# Minibinder design against a PD(D/E)XK endonuclease domain

The target was an archaeal PD(D/E)XK endonuclease domain-containing protein.

Target sequence: MDIGTLGELEVINLLGKKFPVWIPFKDKGLDFGLKTDKKFYRLQIKTSKFQKGKYFWFDLYGSKMVYSSDVIYVFVCWIPERHRLMGKKLNYIVIPSKKLETWIKEGKIAHKQKNNNIFNIFIYPNEKEKKWLYKNKDKSLDLSEYWNNFQVFK

Starting minibinder: MKKKMILLIEIPDGPSYPILGIEDPEEAKKVKKEIEKYLKKNYPGNKKRLKIVKKKLLIIEELVKRNQ

The predicted pose of the binder on its target:
Amino acid sequence: MDIGTLGELEVINLLGKKFPVWIPFKDKGLDFGLKTDKKFYRLQIKTSKFQKGKYFWFDLYGSKMVYSSDVIYVFVCWIPERHRLMGKKLNYIVIPSKKLETWIKEGKIAHKQKNNNIFNIFIYPNEKEKKWLYKNKDKSLDLSEYWNNFQVFK
Amino acid sequence: MKKKMILLIEIPDGPSYPILGIEDPEEAKKVKKEIEKYLKKNYPGNKKRLKIVKKKLLIIEELVKRNQ
């Protein structure tokens, strides 16, 4: 099972214990929906493994990005086989797509590749200090309030 | 405390295959088989759709295993 499918499974398993989960068989880049008491959300799941013991690398394809009040991005940060990170093997950065759109437009997050419509997002964890940062060159954005924070779905 | 997971499954372009709440592992197996049967019958040879179907059915199967 590839890492992307596993990431979707883990998010669905986590959220499905609280809310009905809508599983579409359509080819639209939408991974699944979530029926909460207030609203129906559409979720897009991106999964990355820990790189070089330092960060997670995510690519967002600009042509496939969706920005709407009902769309939530979940970045699954997988730290395999780290003893001092036991119990925090999977970490989730939960960002409303409208917030992500604003940050991209303001140049606060993501790096657009030169020759294509792909945006890179690099996330650096410090689990001891419970800080999760986007970092790229001179840019830094604190994502810690979105770390394992599923309050958007209440 | 141990709520059953409700999976709302949507089949594209199908006749009204209803949105099914699946709470019972045995019911989930039957629904999985029915989805496979329907897709083979109605979408034979659509490689892109079959790839998505296989991925989603694998997720459903693992969810059933984990929530038994």
């Amino acid at each position: 099972m590839d890492i992307g499918t596993l990431g979707e499974l883990e998010v669905i398993n986590l959220l499905g214990k609280k809310f009905p989960v809508w599983i579409p068989f359509k080819d639209k880049g939408l991974d699944f929906g979530l029926k909460t008491d207030k609203k129906f959300y559409r979720l897009q799941i991106k999964t990355s493994k820990f790189q070089k013991g330092k960060y997670f690398w995510f690519d967002l394809y600009g042509s496939k990005m969706v920005y709407s009040s009902d769309v939530i991005y979940v970045f699954v940060c997988w730290i395999p086989e780290r003893h001092r990170l036991m119990g925090k093997k999977l970490n989730y950065i939960v960002i409303p797509s409208k917030k992500l759109e604003t940050w991209i437009k303001e140049g606060k997050i993501a790096h657009k590749q030169k020759n294509n419509n792909i945006f890179n997002i690099f996330i650096y964890p410090n689990e001891k200090e419970k800080k999760w940062l986007y970092k790229n060159k001179d840019k830094s954005l604190d994502l810690s309030e979105y770390w394992n924070n599923f309050q958007v779905f209440k | 405390m141990k709520k059953k997971m409700i999976l709302l499954i949507e089949i594209p372009d199908g006749p009204s295959y209803p949105i099914l709440g699946i709470e019972d592992p045995e019911e989930a197996k039957k629904v999985k088989k029915e989805i496979e049967k329907y897709l083979k019958k109605n979408y034979p040879g659509n490689k892109k759709r079959l790839k998505i179907v296989k991925k989603k059915l694998l997720i459903i199967e693992e969810l059933v295993k984990r929530n038994q």

Every structure and binding outcome described here came from computation, and none was measured in an experiment.

## The first helix, the strands and their loops

Glu34Lys/Leu39Ala, made on the starting design, pushed predicted binding upward. Both positions lay in the binder's first helix, and neither held a steady contact with the target before or after. One mutation reversed a charge and the other shortened a hydrophobic side chain. Elsewhere, binder Lys56 lost its salt bridge to target Glu8, so the contacts did not explain the gain. The variant became the running best.

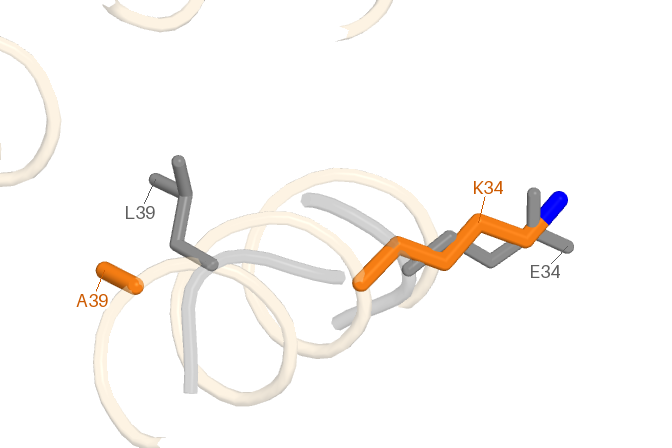
Glu34Lys/Leu39Ala, with old side chains in gray and new ones in orange; target residues, blue in the close-ups, were too distant to draw here. These views use one predicted model apiece and draw its polar contacts as dashes; the discussion ignores those that don't recur across predictions.

Ile22Val/Val31Ile stabilized the modelled complex with the target. These conservative mutations removed a methyl group from a binder loop and added one to the first helix, both without lasting target contact. Binder Tyr38 now rested against target Phe25, while binder Lys56 left target Ile23. Repacking within the binder may have helped, though neither mutation was tested alone. Both were carried forward.

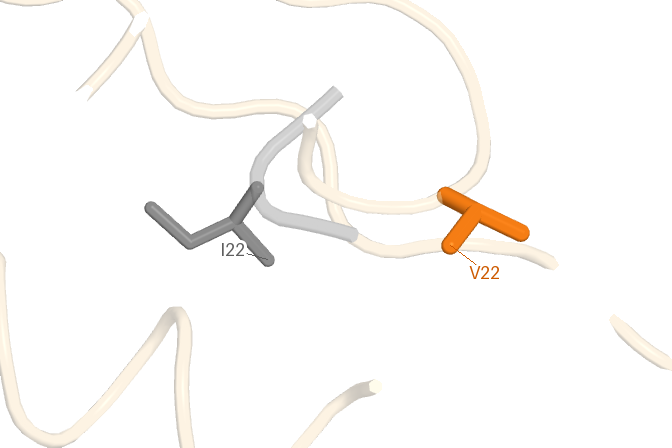
Ile22Val, with the old binder laid onto the new pose and no target residue near enough to draw.

Leu8Ile/Tyr38His was favorable for predicted binding. Position 8 sat in the binder's first strand, which paired with a target strand. Like leucine, isoleucine made backbone hydrogen bonds to target Val21 and Ile23 and lay against target Trp22. Its β-branched side chain generally suits strands and may have steadied this pairing. In the first helix, His38 gave up the tyrosine's contact with target Phe25.

Nearby, binder Lys3 gained a hydrogen bond to the backbone of target Lys18, and binder Ile9 met target Phe25. Binder Glu10 exchanged contacts with target Pro24 and Phe25 for a hydrogen bond to target Trp22. Both mutations joined the running best.

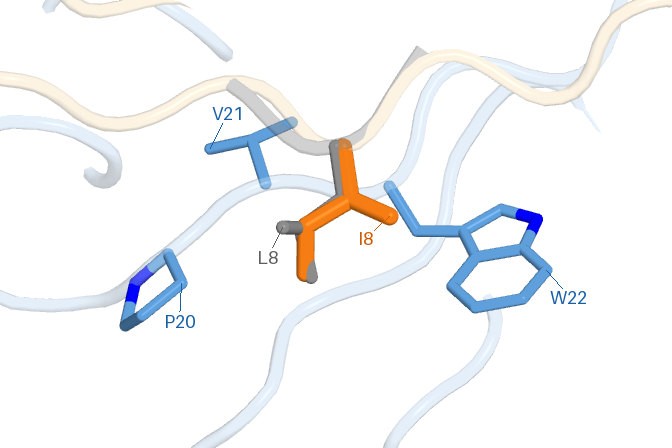
Leu8Ile beside target Pro20, Val21 and Trp22.

The Ile8Leu/Lys32Met mutations compromised predicted affinity for the target. The restored leucine kept the strand pairing and touched target Pro20, Val21 and Trp22, while position 32 in the first helix stayed off the interface. However, binder Glu10 lost its hold on target Trp22, and binder Lys3 its hydrogen bond to target Lys18. The leucine's wider contact may not have made up for these losses, although Met32 could also have contributed. Neither mutation was kept.

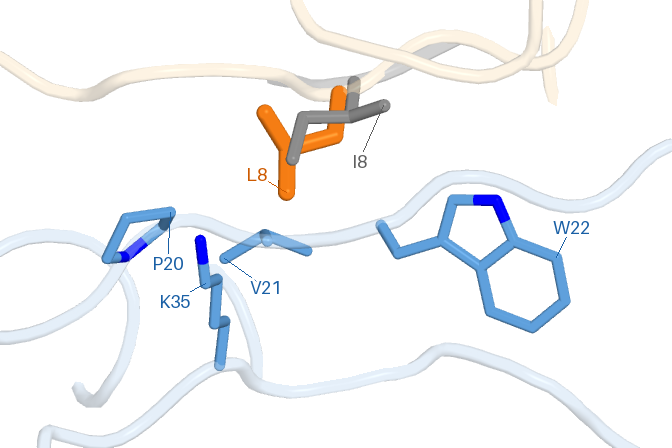
Ile8Leu with target Pro20, Val21, Trp22 and Lys35.

Pro18Val moved computed binding upward. Neither residue at this position, in the binder's second strand, made steady contact with the target. Proline lacks the backbone amide hydrogen used in sheet pairing, whereas valine favors strands, so a better-formed binder sheet was a plausible cause. At the interface, binder Met5 reached target Lys17 and binder Ile11 reached target Phe25, while a contact between binder Lys56 and target Ile23, which came and went among the models, was lost. This variant became the running best.

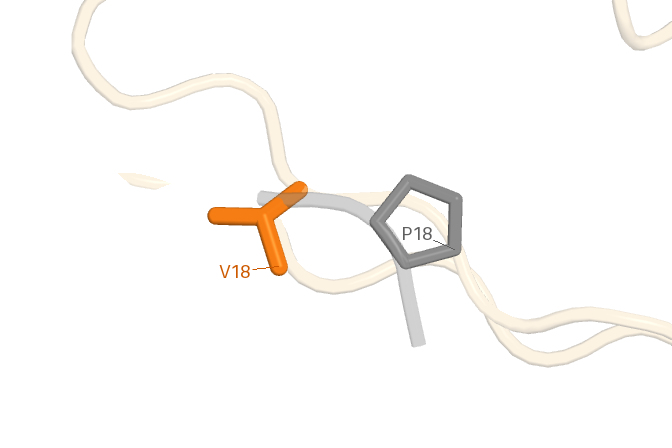
Pro18Val, with no target residue within drawing distance.

Ile8Leu/His38Tyr destabilized the predicted complex. Both mutations restored starting residues. Leu8 kept the backbone pairing and the contact with target Trp22, and Tyr38, like the histidine, found no steady partner on the target. Along the binder's first strand, Leu7 lost target Ile23 and Ile11 lost target Phe25. Binder Glu10 now bonded to the Phe25 backbone through its side chain instead of its main chain. This suggested a less well-seated strand, and the variant was dropped.

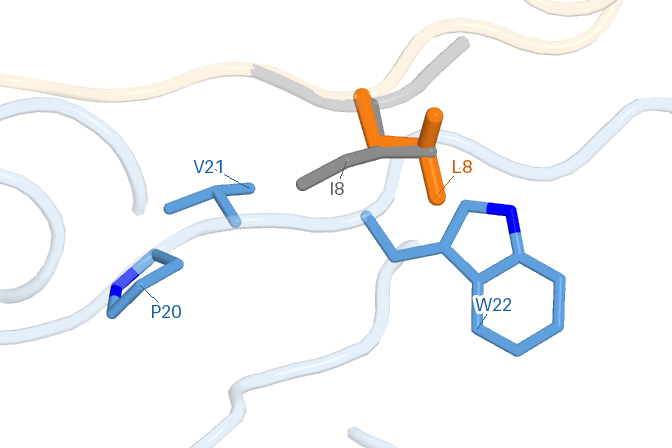
Ile8Leu against target Pro20, Val21 and Trp22.

## The end of the second helix, and position 38 in the first

Glu62Arg/Asn67Leu was strongly unfavorable for predicted binding. In the binder's second helix, Arg62 kept the glutamate's contact with target Leu9 and also reached target Met1. Binder Asn67 had hydrogen-bonded to target Asn13 and Lys17, which a leucine side chain cannot do, and Leu67 made no lasting contact. Binder Lys3 and Met5 also let go of target Lys18 and Lys17, respectively. Losing the polar anchor was a likely cause, though the charge reversal at 62 was not tested separately. The running best was unchanged.

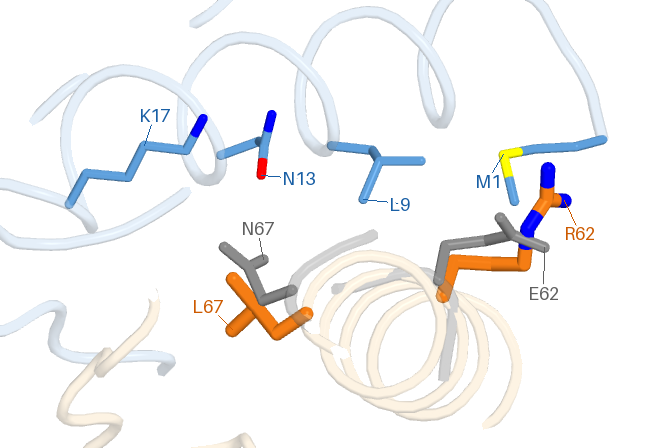
Glu62Arg/Asn67Leu with target Met1, Leu9, Asn13 and Lys17.

The His38Tyr mutation, made alone, compromised computed affinity. Neither side chain steadily touched the target from this first-helix position. Even so, binder Glu10 lost its hydrogen bond to target Trp22 and its backbone pairing with target Phe25, and binder Met5 left target Lys17. The larger ring may have disturbed the first strand indirectly. This variant isolated a preference for histidine over tyrosine in this background, and His38 stayed.

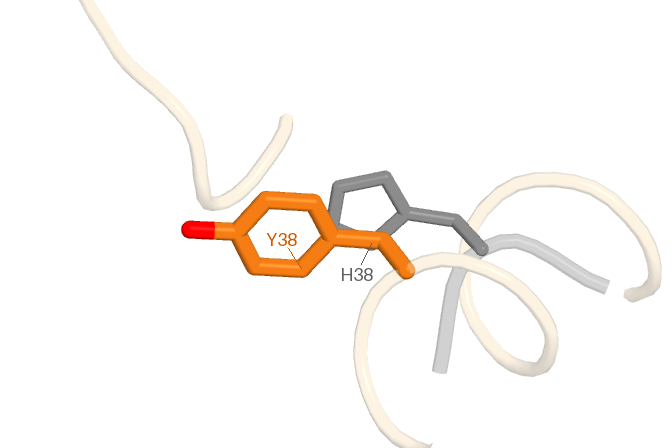
His38Tyr, with no target residue close enough to show.

Asn67Gln pushed predicted binding downward. Glutamine offered the same amide group on a side chain one methylene longer, yet it only grazed target Asn13, and the hydrogen bonds to target Asn13 and Lys17 disappeared. As in the Leu67 variant, binder Lys3 and Met5 lost target Lys18 and Lys17. The end of the helix therefore seemed to need a particular reach as well as polarity. Asn67 was retained.

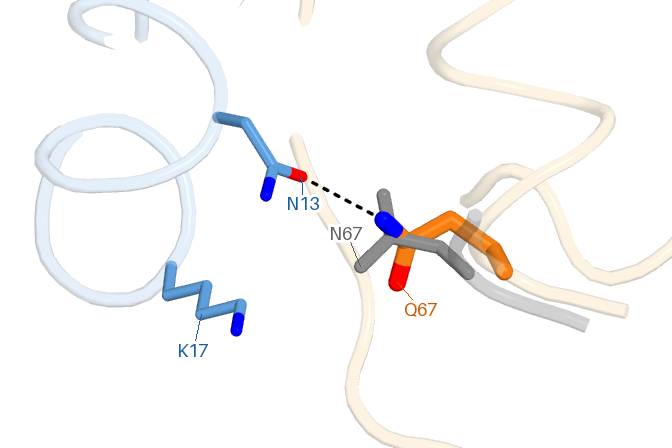
Asn67Gln next to target Asn13 and Lys17.

## The face of the second helix and the neighboring strand

Leu57Gly/Ile59Glu greatly destabilized the modelled complex. In the running best, binder Leu57 lay against target Phe25, and binder Ile59 covered Thr5, Glu8 and Leu9 on a target helix. The variant could not be placed reliably on the target, so its contacts were unknown. Glycine removed a hydrophobic side chain and probably weakened the second helix, while glutamate would have brought a negative charge close to target Glu8. Either could have accounted for the result, and both were discarded.

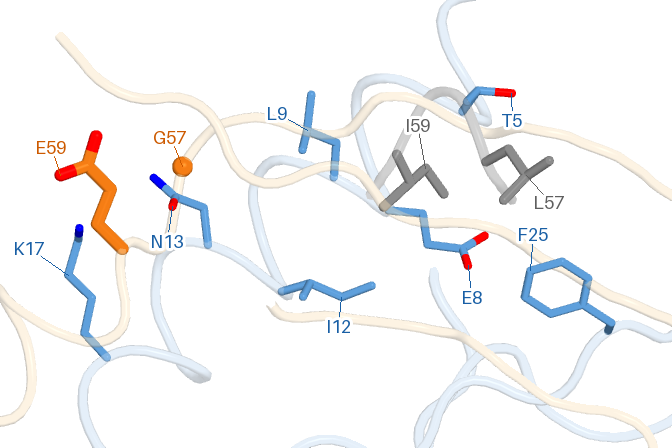
Leu57Gly/Ile59Glu laid onto the earlier design's pose, with target Thr5, Glu8, Leu9 and Phe25 among the residues drawn.

Lys56Val/Asn67Phe was highly unfavorable for computed binding. From the second helix, binder Lys56 had formed a salt bridge with target Glu8, hydrogen-bonded to the backbone of target Asp31 and leaned on target Phe25. The short, uncharged valine merely brushed target Ile23. Phe67 lost the asparagine's hydrogen bonds to target Asn13 and Lys17 and gained no steady packing in return. Hydrophobic side chains appeared to be poor substitutes at these polar sites, though their shares of the loss could not be separated. The variant was set aside.

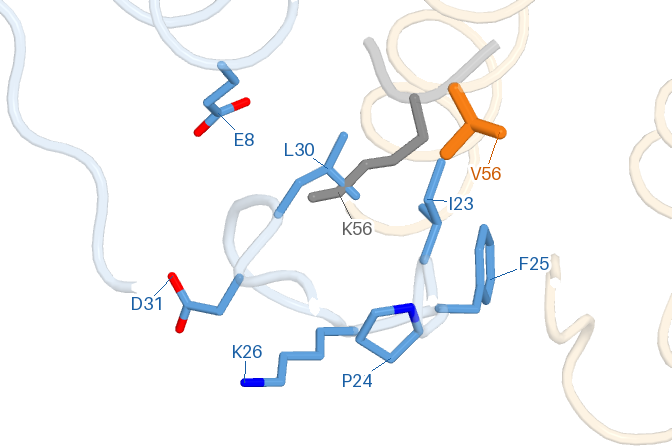
Lys56Val among target residues including Glu8, Ile23, Phe25 and Asp31.

The Ile8Thr/Lys55Val mutations severely compromised predicted affinity. Binder Ile8 had paired with the target strand and rested on target Trp22, while Lys55 in the second helix had touched target Thr5. No dependable bound arrangement emerged for the variant, leaving the cause uncertain. Threonine kept the β-branch but offered the tryptophan less nonpolar surface, and valine is both shorter than lysine and less suited to a helix. Neither mutation was carried forward.

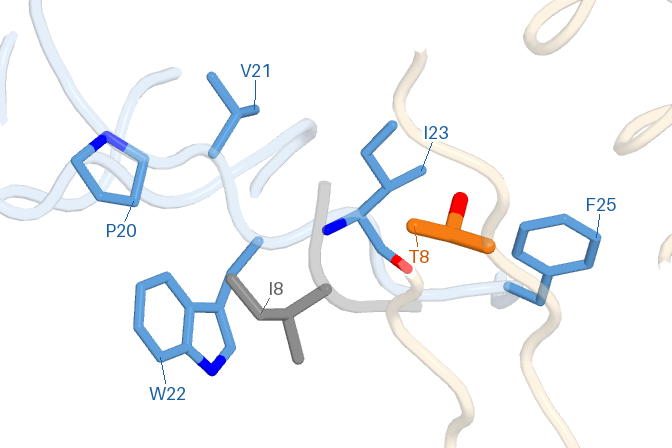
Ile8Thr laid onto the earlier design's pose, beside target Pro20, Val21, Trp22, Ile23 and Phe25.

Ile8Leu/Arg66His drove modelled binding sharply downward. Leu8 again preserved the strand pairing and its contact with target Trp22. Near the end of the second helix, binder Arg66 had lain across target Leu9 and formed a salt bridge with target Glu10. The shorter, mostly neutral histidine touched only target Asn13. Binder Lys3, Met5 and Leu7 also lost contacts. Because the earlier Ile8Leu variants had fallen less far, the missing arginine probably mattered, but it was not isolated. The running best stood.

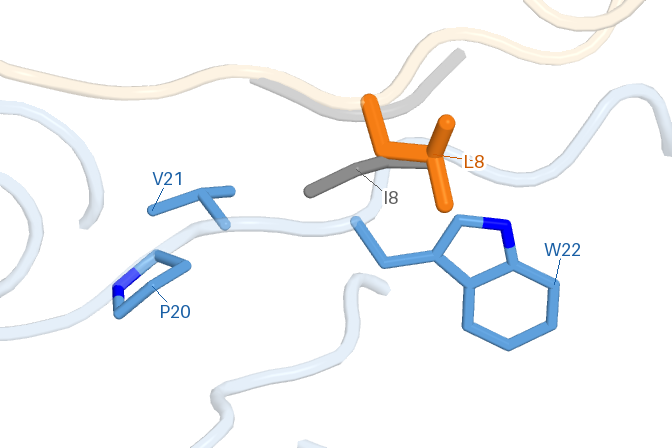
Ile8Leu alongside target Pro20, Val21 and Trp22.

Ile52Pro/Leu57Phe markedly destabilized the predicted complex. Binder Ile52 had fitted against Phe25, Lys26 and Asp27 in a target loop, with binder Leu57 also touching Phe25. Neither replacement kept a steady contact, and binder Lys56 lost its salt bridge to target Glu8. Proline may have distorted the second helix, and phenylalanine may have fitted poorly in the leucine's space. Together with the Gly57 variant, this hinted that position 57 suited a medium-sized aliphatic residue, although it was never mutated alone. Both mutations were dropped.

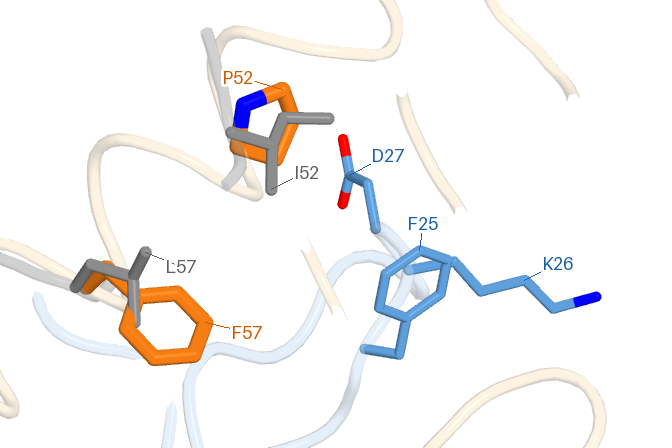
Ile52Pro/Leu57Phe near target Phe25, Lys26 and Asp27.

Met5Glu/Lys56Arg was very unfavorable for predicted binding. Binder Met5, in the loop before the first strand, had spanned target Asn13, Gly16 and Lys17, whereas the charged glutamate hardly reached Gly16. Arg56 looked well connected, with salt bridges to target Glu8 and Asp31, packing against target Ile23 and Phe25, and a hydrogen bond to the backbone of target Pro24. However, the binder shifted on the target, and its Ile6 lost both target Pro20 and the backbone pairing with target Val21. The new polar contacts apparently did not offset a loosened strand, and the variant was not kept.

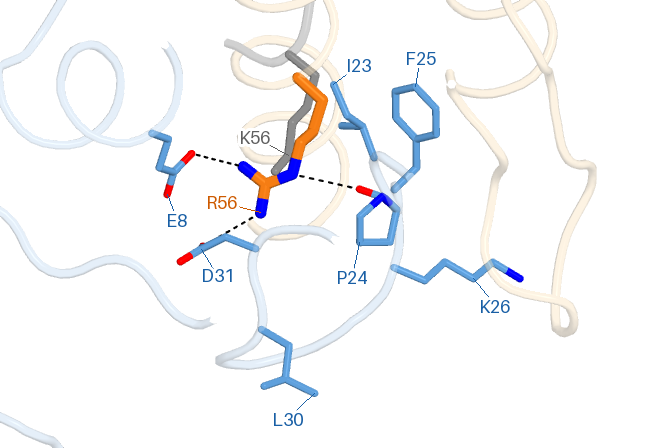
Lys56Arg with target Glu8, Ile23, Pro24, Phe25 and Asp31 among the residues shown.

The Glu62Asp mutation compromised expected affinity for the target. Aspartate kept the negative charge and the contact with target Leu9, and elsewhere binder Lys56 picked up target Ile23, so the contacts offered no clear explanation. Aspartate's shorter reach or lower helix propensity may have cost something in the second helix. Glu62 was retained.

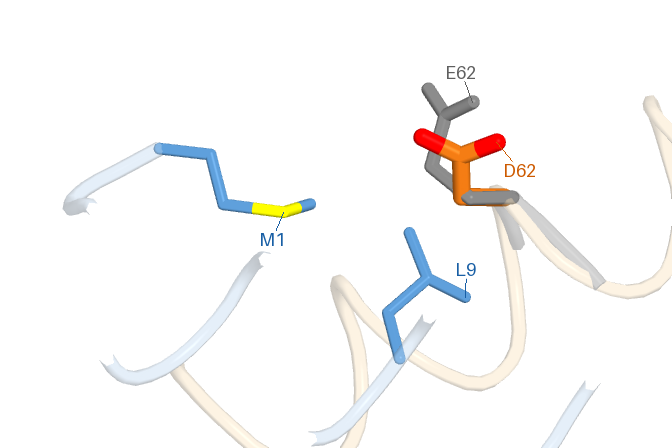
Glu62Asp beside target Met1 and Leu9.

## The whole interface

The best design overall was the one reached with Pro18Val. It carried Leu8Ile/Pro18Val/Ile22Val/Val31Ile/Glu34Lys/Tyr38His/Leu39Ala and was predicted to bind far better than the starting design, with a confidently modelled interface.

Final minibinder: MKKKMILIIEIPDGPSYVILGVEDPEEAKKIKKKIEKHAKKNYPGNKKRLKIVKKKLLIIEELVKRNQ

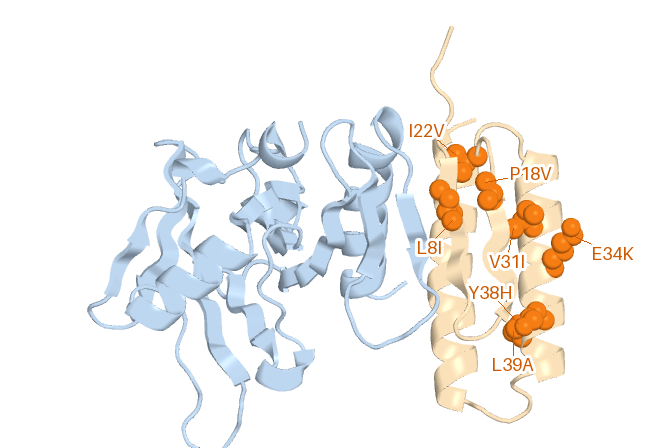
The final complex, with the target in pale blue, the binder in pale orange and side chains that differ from the start as orange spheres.

The predictions favored a binder strand whose Ile6, Ile8 and Glu10 paired with the backbone of target Val21, Ile23 and Phe25, with isoleucine at position 8 against target Trp22. They also favored nonpolar side chains around target Phe25, supplied by binder Ile9, Ile11, Pro12, Ile35, Ile52, Val53, Leu57 and Ile60. Binder Met5, Ile59 and Leu63 provided nonpolar cover for the target helix.

The preferred polar residues on the binder were lysine at 56 for target Glu8 and the Asp31 backbone, arginine at 66 for target Glu10, and asparagine at 67 for target Asn13 and Lys17. Single mutations also supported Glu62 over aspartate and, away from direct contact, Val18 over proline and His38 over tyrosine. Of the retained mutations, only Leu8Ile steadily touched the target, which suggested that much of the gain came from the supporting fold.

The predictions argued against lengthening the side chain at binder position 67. On the weaker evidence of paired mutations, they also argued against hydrophobic replacements at 56 and 67, acidic residues at 5 and 59, threonine at 8, histidine at 66, and glycine or proline in the second helix.